Interviewer: The target is a DUF402 domain-containing protein from Desmospora, possibly just one domain of it: MAEVNKCWYIPLEGDVYRIQVEERWGFRILRINDRLHRLYPPGFASGGDTENRFHWIPFRLEGHQCHLYLLWRESHLALKEKTIFLHCDLLLDGRSVETGKTVNEDTFGLTAKWMS

The starting binder is a nanobody: QVQLVESGGGSVQAGGSLRLSCAASGNTSSLNTMGWFRQGPGKEREGVASIFLPIGLTYYTDSVKGRFTISQDNAKNTIYLQMNSLKPEDTAMYFCAGGNREGARLLDPASYDYWGRGTQVTVSS

Predicted complex (target, then binder):
């Protein structure tokens, strides 16, 4: 997977919110209901080190605390540069919208195993 | 304002184990990263192991992979460093560090704002 493009539909308070992370021209774009919320230039990350980098992006949605979590590494296998996404998830009040699990139950265990 | 206090250092023979602790106090809700750094005689301070606290991502310098394990106890605002298979080369003053900077390189001492006083680890042959 060379570029991120992922969408979540979140039912909150009687409405459904569309949350999208996408990559265009090397920029990473967070949209809420199709409106630009955050823009990241090429190469920017919330943190990491040489092997693995991440975004941990807080935002609020109708009084709920959300985080966009991306974890990736760059690979140069087969003479091509590739971004390999190890994790791409949306957390709502500390729980993955895809699994329902908290960070400690799902992301923490997976991340520790992969990164050790 | 954050205070970091290390404990658990000491002397051990090569092949032995030690467990370091670092308790954080003060405005600890501002911390996103914590880590262990070490400085041997005549050497610069180097990253050993670090953790991004919200999701538990860990980073290790190559020389300690498979031997050292960083962990966290969020209820106690404490991180640990389990050091197994210790070598004389691991002899150093070990420091706990904390930070919350955007774009942090988690094994780089320049990414950290808060530092403990250190605890000595001595590994004899």
């Amino acid at each position: 997977m060379a570029e991120v493009n992922k969408c979540w539909y979140i039912p909150l308070e009687g409405d459904v919110y569309r949350i999208q992370v996408e990559e265009r021209w090397g920029f990473r774009i967070l949209r809420i209901n199709d409106r630009l919320h955050r823009l990241y230039p090429p190469g920017f990350a919330s943190g990491g080190d040489t092997e693995n980098r991440f975004h941990w992006i807080p935002f609020r949605l109708e009084g709920h605390q959300c985080h966009l979590y991306l974890l990736w590494r760059e690979s140069h296998l087969a003479l091509k540069e590739k971004t390999i996404f190890l994790h791409c998830d949306l957390l709502l009040d500390g729980r993955s919208v895809e699994t329902g699990k908290t960070v400690n139950e799902d992301t923490f265990g997976l991340t520790a195993k992969w990164m050790s | 304002q954050v205070q970091l206090v290390e404990s658990g250092g000491g002397s051990v023979q090569a092949g032995g184990s030690l467990r370091l602790s670092c308790a954080a106090s003060g405005n600890t809700s501002s911390l996103n990263t914590m880590g262990w750094f070490r400085q041997g005689p005549g050497k610069e301070r180097e990253g050993v192991a670090s953790i991004f606290l919200p999701i538990g991502l860990t980073y290790y310098t190559d020389s300690v992979k498979g031997r050292f394990t960083i962990s966290q106890d969020n209820a106690k605002n404490t991180i640990y460093l389990q050091m197994n298979s210790l070598k004389p080369e691991d002899t150093a003053m070990y420091f706990c560090a904390g930070g919350n900077r955007e774009g942090a390189r988690l094994l780089d001492p320049a990414s950290y704002d808060y530092w403990g006083r250190g605890t000595q680890v001595t590994v004899s042959s």

How does it sit?

Designer: Two loops make most of the contact, with residues numbered sequentially along each chain. In the binder's CDR2, Phe52, Pro54, Ile55 and Leu57 cover a hydrophobic patch formed by the target's Phe54, Trp56, Tyr69, Leu71 and Val103. The binder's CDR3 makes backbone hydrogen bonds with the target strand carrying Ser46 and Gly48. All structures and effects here come from computational prediction, not measurement.

Interviewer: Would Y59S be a predicted gain or loss for binding?

Designer: A large loss. The binder's Tyr59, in CDR2, rests against the target's Gly48, Asp49 and Asn52 and hydrogen-bonds to the Asn52 backbone. With serine, the binder cannot be placed reliably. Serine keeps a hydroxyl but probably lacks the reach and surface to use it here.

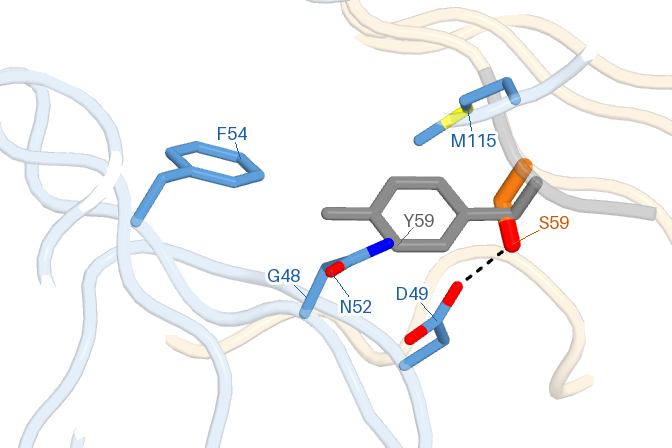
Y59S near the target's Gly48, Asp49 and Asn52, with the old side chain gray, the new one orange and target residues blue. Dashes in these pictures mark polar contacts in a single prediction; the text counts only contacts that most of the models share.

Interviewer: True or false: E102R changes predicted binding very little.

Designer: False; it deteriorates sharply. The binder's Glu102, in CDR3, only grazes the target's Phe44 and Ser46, yet arginine leaves the pose uncertain. Such light contacts don't explain the result.

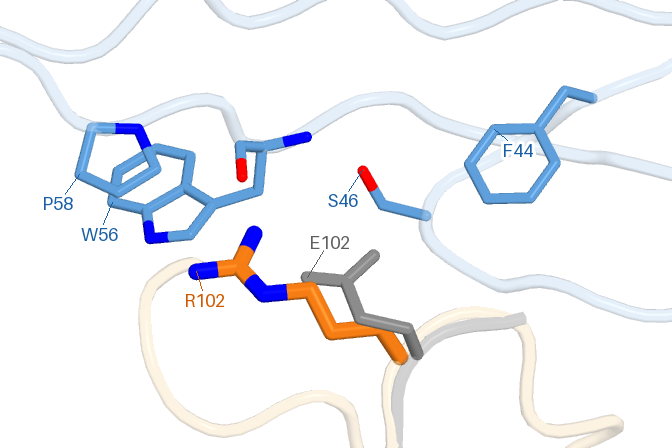
E102R, laid onto the earlier design's pose, near the target's Phe44 and Ser46.

Interviewer: Hypothetically, would R105E make the modelled binding worse or better?

Designer: Better, so this becomes the best design so far. The binder's Arg105, in CDR3, sits near the target's Arg53, positive against positive. Glutamate plausibly relieves that repulsion, though it only brushes Arg53 and the stretch from Gly48 to Thr50.

The pose also shifts, bringing the binder's Leu57 and Tyr59 against the target's helical Trp114. Meanwhile, the binder's Lys65 loses its salt bridge to the target's Glu51, and the binder's Leu106 and Leu107 lose backbone hydrogen bonds to Asp49. The benefit may reflect this whole rearrangement.

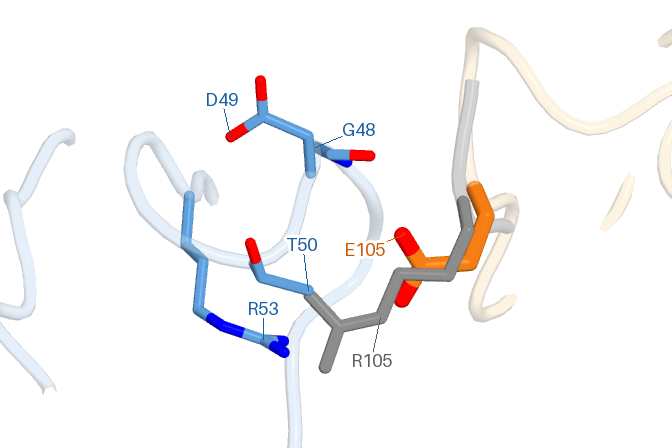
R105E beside the target's Gly48, Asp49, Thr50 and Arg53.

Interviewer: Predicted gain, loss or no change from Y59V?

Designer: A heavy loss against the best design so far, which carries R105E. Tyr59 now touches the target's Trp114 as well as its earlier partners, and valine yields no dependable placement. A short hydrophobic side chain apparently replaces neither the ring nor its hydrogen bond.

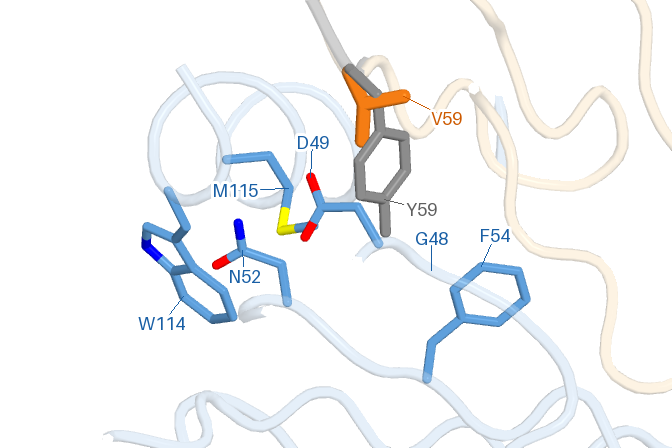
Y59V near the target's Gly48, Asp49, Asn52 and Trp114.

Interviewer: Should G103R go into an affinity-maturation round?

Designer: No; it is predicted to undermine binding severely. The binder's Gly103, in CDR3, makes a backbone hydrogen bond with the target's Ser46. Arginine loses that bond and leans on Phe44 instead. Elsewhere, the binder's Leu57 reaches Tyr69 and its Glu105 forms a salt bridge with Arg53, but Tyr59 leaves Trp114. Glycine's flexibility may be what lets the two backbones pair.

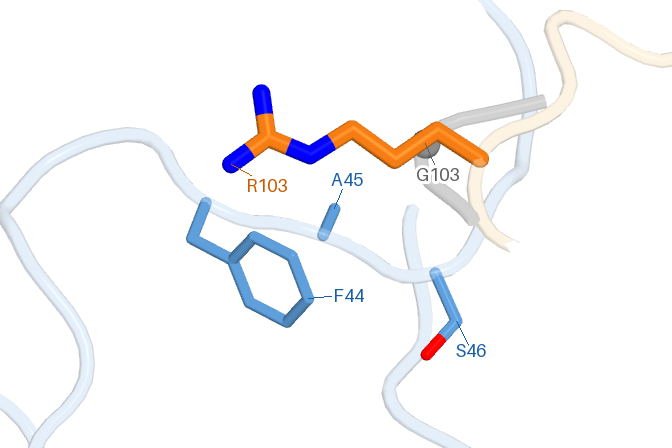
G103R beside the target's Phe44, Ala45 and Ser46.

Interviewer: With F52W, would you expect a stronger or weaker binder?

Designer: Weaker, in the prediction. The binder's Phe52 meets the target's aromatic Phe54 and Trp56. Tryptophan keeps both partners, and the Glu105 salt bridge to Arg53 appears, so the contacts give no clear cause. Perhaps the larger ring fits less comfortably.

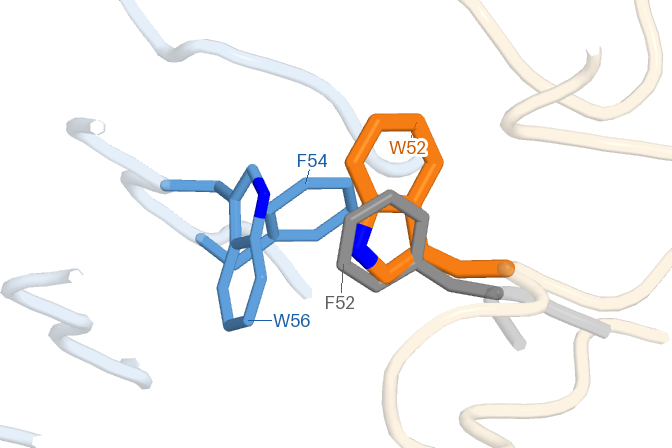
F52W against the target's Phe54 and Trp56.

Interviewer: Would L106F be a gain or a loss for predicted binding?

Designer: A major loss. The binder's Leu106, in CDR3, lies over the target's Gly47, Gly48 and Phe54, and its backbone hydrogen-bonds to that of Gly48. Phenylalanine gives no trustworthy complex. Glycines let a neighbor approach closely, and leucine's shape may suit that space better than a rigid ring.

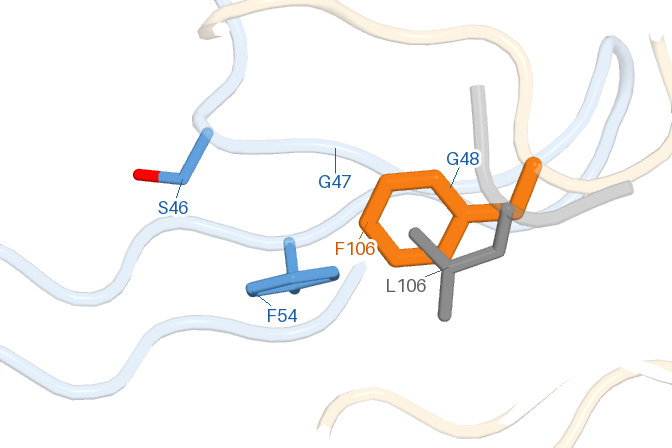
L106F near the target's Gly47, Gly48 and Phe54.

Interviewer: True or false: E105S makes little difference to modelled binding.

Designer: False; it falls steeply. Glu105 makes only faint contact around the target's Arg53, but with serine the binder finds no clear position. Removing the original positive charge therefore seems insufficient. Glutamate's negative charge or its length probably contributes too.

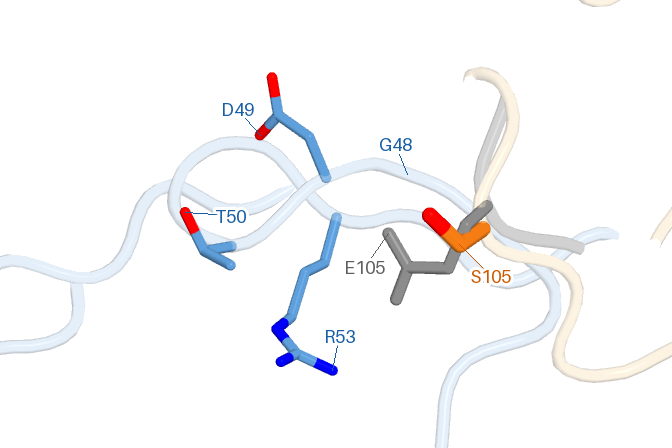
E105S near the target's Asp49, Thr50 and Arg53.

Interviewer: Would L57R make the computed binding worse or better?

Designer: Much worse. The binder's Leu57 nestles among the target's Phe54, Leu71 and Trp114, and the arginine variant has no reliable pose. Putting a charge among those nonpolar side chains is likely costly, since it gives up water without an obvious partner.

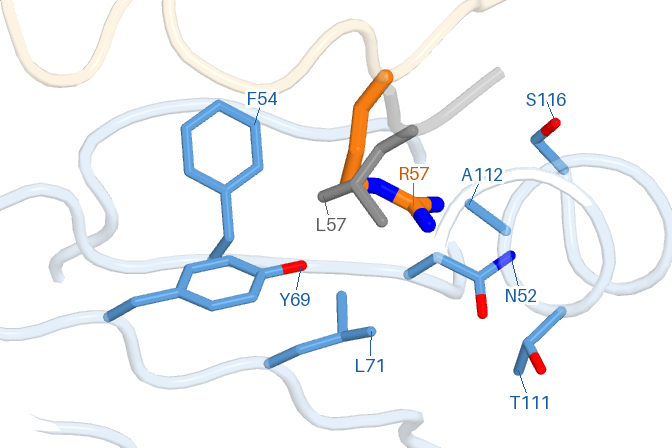
L57R near the target's Phe54, Tyr69 and Leu71.

Interviewer: Gain, loss or no change expected from A104T?

Designer: A loss. The binder's Ala104, in CDR3, hydrogen-bonds backbone to backbone with the target's Gly48. Threonine preserves that bond, and Glu105 gains the salt bridge to Arg53, so the contacts leave the decline unexplained. A branched side chain might be awkward where backbones run so close.

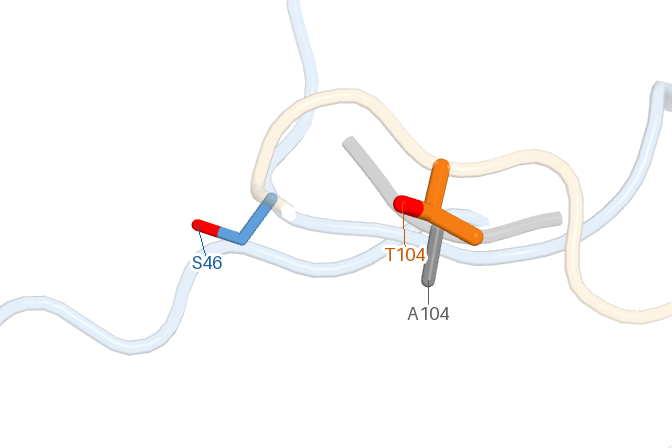
A104T beside the target's Ser46.

Interviewer: Does Y59W belong in an affinity-maturation round?

Designer: No; predicted binding suffers badly. Tryptophan keeps the tyrosine's contacts with the target's Gly48, Asp49 and Trp114, and a hydrogen bond to the Asn52 backbone, but trades its packing against Asn52 for Phe54. The binder's Leu106 loses contact with Gly47, while Glu105 pairs with Arg53. The bigger ring may disturb its neighbors' fit, so being aromatic seems not to be enough.

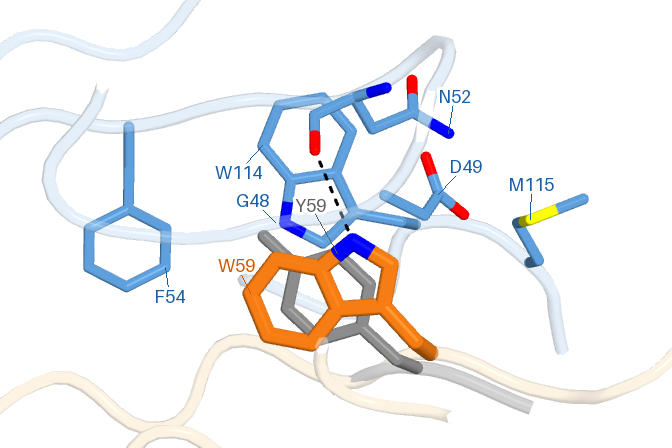
Y59W among the target's Gly48, Asp49, Asn52, Phe54 and Trp114.

Interviewer: Would Y59R give a stronger or weaker binder in the model?

Designer: Far weaker. Arginine has length and hydrogen-bond donors, and the target's acidic Asp49 is nearby, yet no convincing pose emerges. Together with serine, valine and tryptophan, this suggests the site needs tyrosine's particular combination of ring size and hydroxyl.

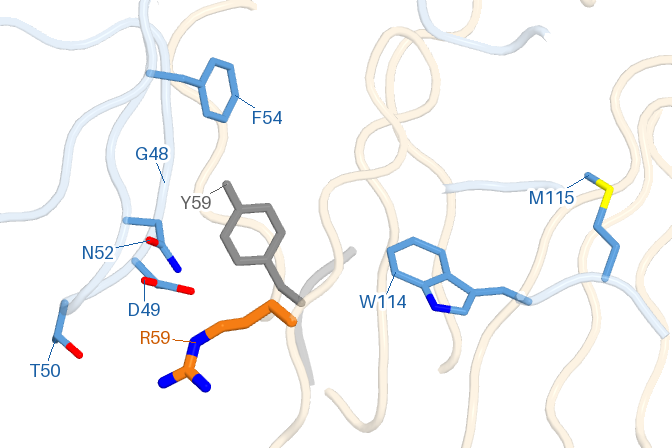
Y59R near the target's Asp49, Asn52 and Trp114.

Interviewer: Is F52S a predicted gain or loss?

Designer: A large loss. Serine removes the ring that lies against the target's Phe54 and Trp56, and the binder's placement becomes uncertain. A small polar group presumably leaves those aromatic surfaces poorly covered.

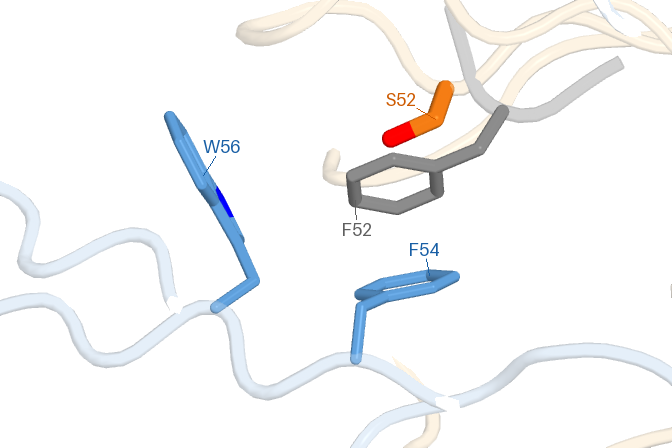
F52S near the target's Phe54 and Trp56.

Interviewer: True or false: F52I leaves computed binding about the same.

Designer: False; it drops a long way. Isoleucine is hydrophobic, but it gives no settled pose against the target's Phe54 and Trp56 either. Since tryptophan retains those contacts at a smaller cost, the position seems to want a flat aromatic ring, preferably the size of phenylalanine's.

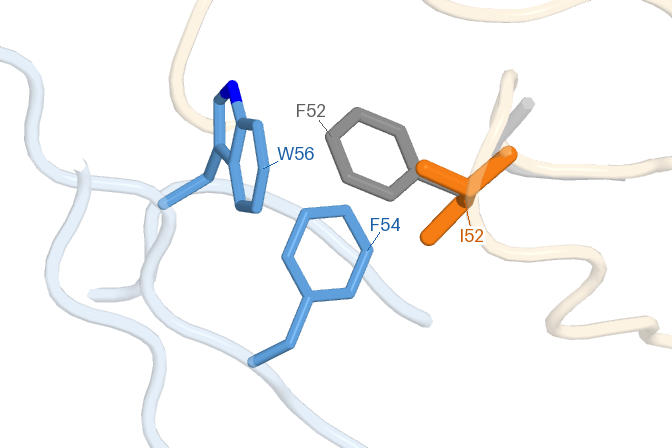
F52I, laid onto the earlier design's pose, near the target's Phe54 and Trp56.

Interviewer: Hypothetically, would I55L make predicted binding worse or better?

Designer: Much better, and it joins R105E in the best design so far. The binder's Ile55, in CDR2, touches the target's Trp56, Tyr69 and Val103, and leucine touches the same residues, so the contacts alone don't account for the gain. Leucine has the same volume but branches farther from the backbone, which may let it settle more snugly into this hydrophobic patch.

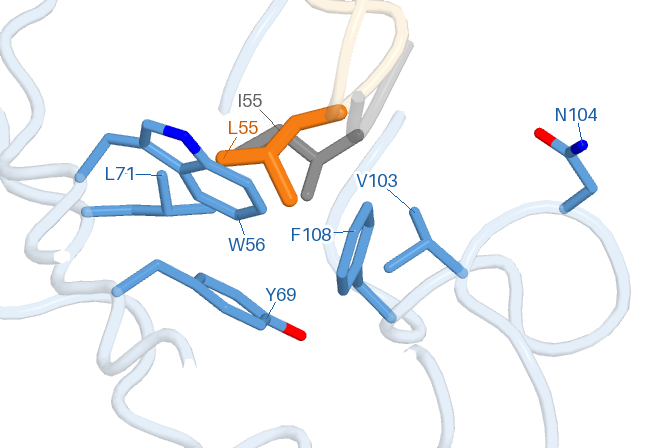
I55L against the target's Trp56, Tyr69 and Val103.

Interviewer: Predicted gain, loss or no change from L57N?

Designer: A steep loss against that updated design. Asparagine is roughly leucine's shape, but it offers a polar amide to the target's Phe54, Leu71 and Trp114, and the complex is no longer predicted with confidence. As with arginine, the likely trouble is polarity in a greasy site.

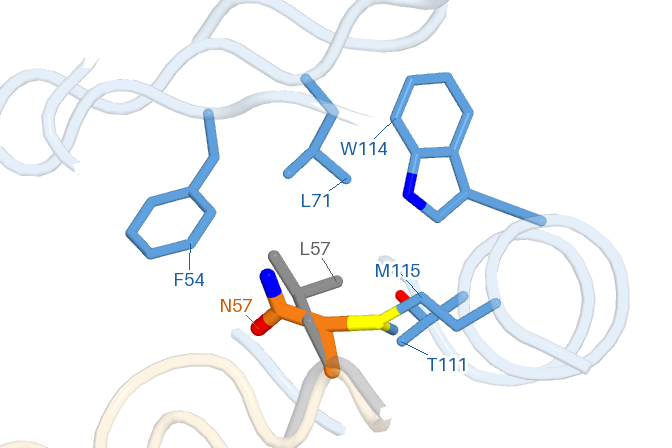
L57N near the target's Phe54, Leu71 and Trp114.

Interviewer: Should L106R go into an affinity-maturation round?

Designer: No; it is expected to damage binding greatly. Leucine's close fit over the target's Gly47, Gly48 and Phe54 gives way to an unresolved placement. Arginine is longer and charged, and phenylalanine also fares poorly, so this spot probably prefers a compact aliphatic side chain.

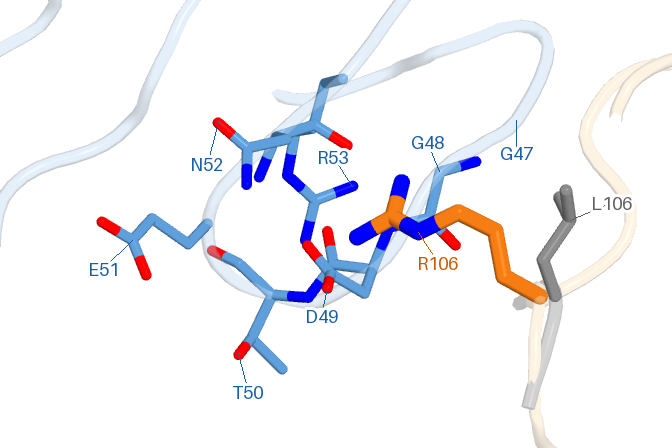
L106R, laid onto the earlier design's pose, near the target's Gly47, Gly48 and Asp49.

Interviewer: Which design comes out best overall?

Designer: The one carrying R105E and I55L: QVQLVESGGGSVQAGGSLRLSCAASGNTSSLNTMGWFRQGPGKEREGVASIFLPLGLTYYTDSVKGRFTISQDNAKNTIYLQMNSLKPEDTAMYFCAGGNREGAELLDPASYDYWGRGTQVTVSS

Its predicted binding is far better than the start's, and its interface is modelled confidently. In it, the binder's Glu105 forms a salt bridge with the target's Arg53, Glu102 rests on Phe44, and the framework's Tyr60 meets Met115.

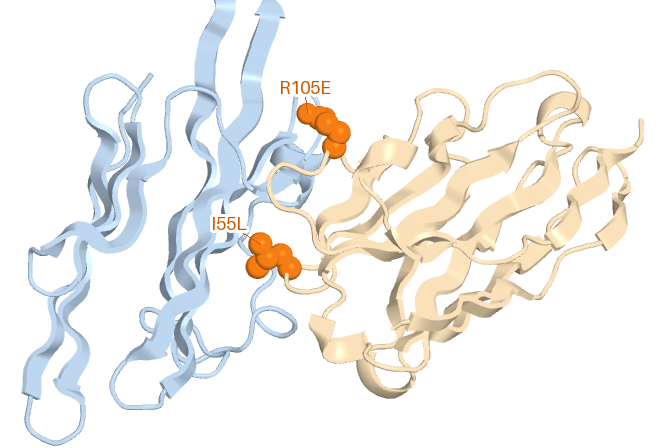
The whole final complex, with the target pale blue, the binder pale orange and the side chains changed from the start as orange spheres.

Interviewer: So what does this target want from a binder?

Designer: The predictions favor closely fitted nonpolar side chains in CDR2: phenylalanine at 52 against the target's Phe54 and Trp56, leucine at 55 against Trp56, Tyr69 and Val103, and leucine at 57 against Phe54, Leu71 and Trp114. Tyrosine at 59 adds both packing and a hydrogen bond to the target's Asn52 backbone.

In CDR3, they favor glycine at 103 and alanine at 104 for backbone pairing with the target's Ser46 and Gly48, and leucine at 106 over Gly47 and Gly48. Glutamate is preferred at 102, and at 105 opposite the target's Arg53.

They argue against positive charge at those CDR3 positions where it is tried, polar replacements at 52 and 57, bulkier residues along the paired backbone, and either shrinking or enlarging the rings at 52 and 59.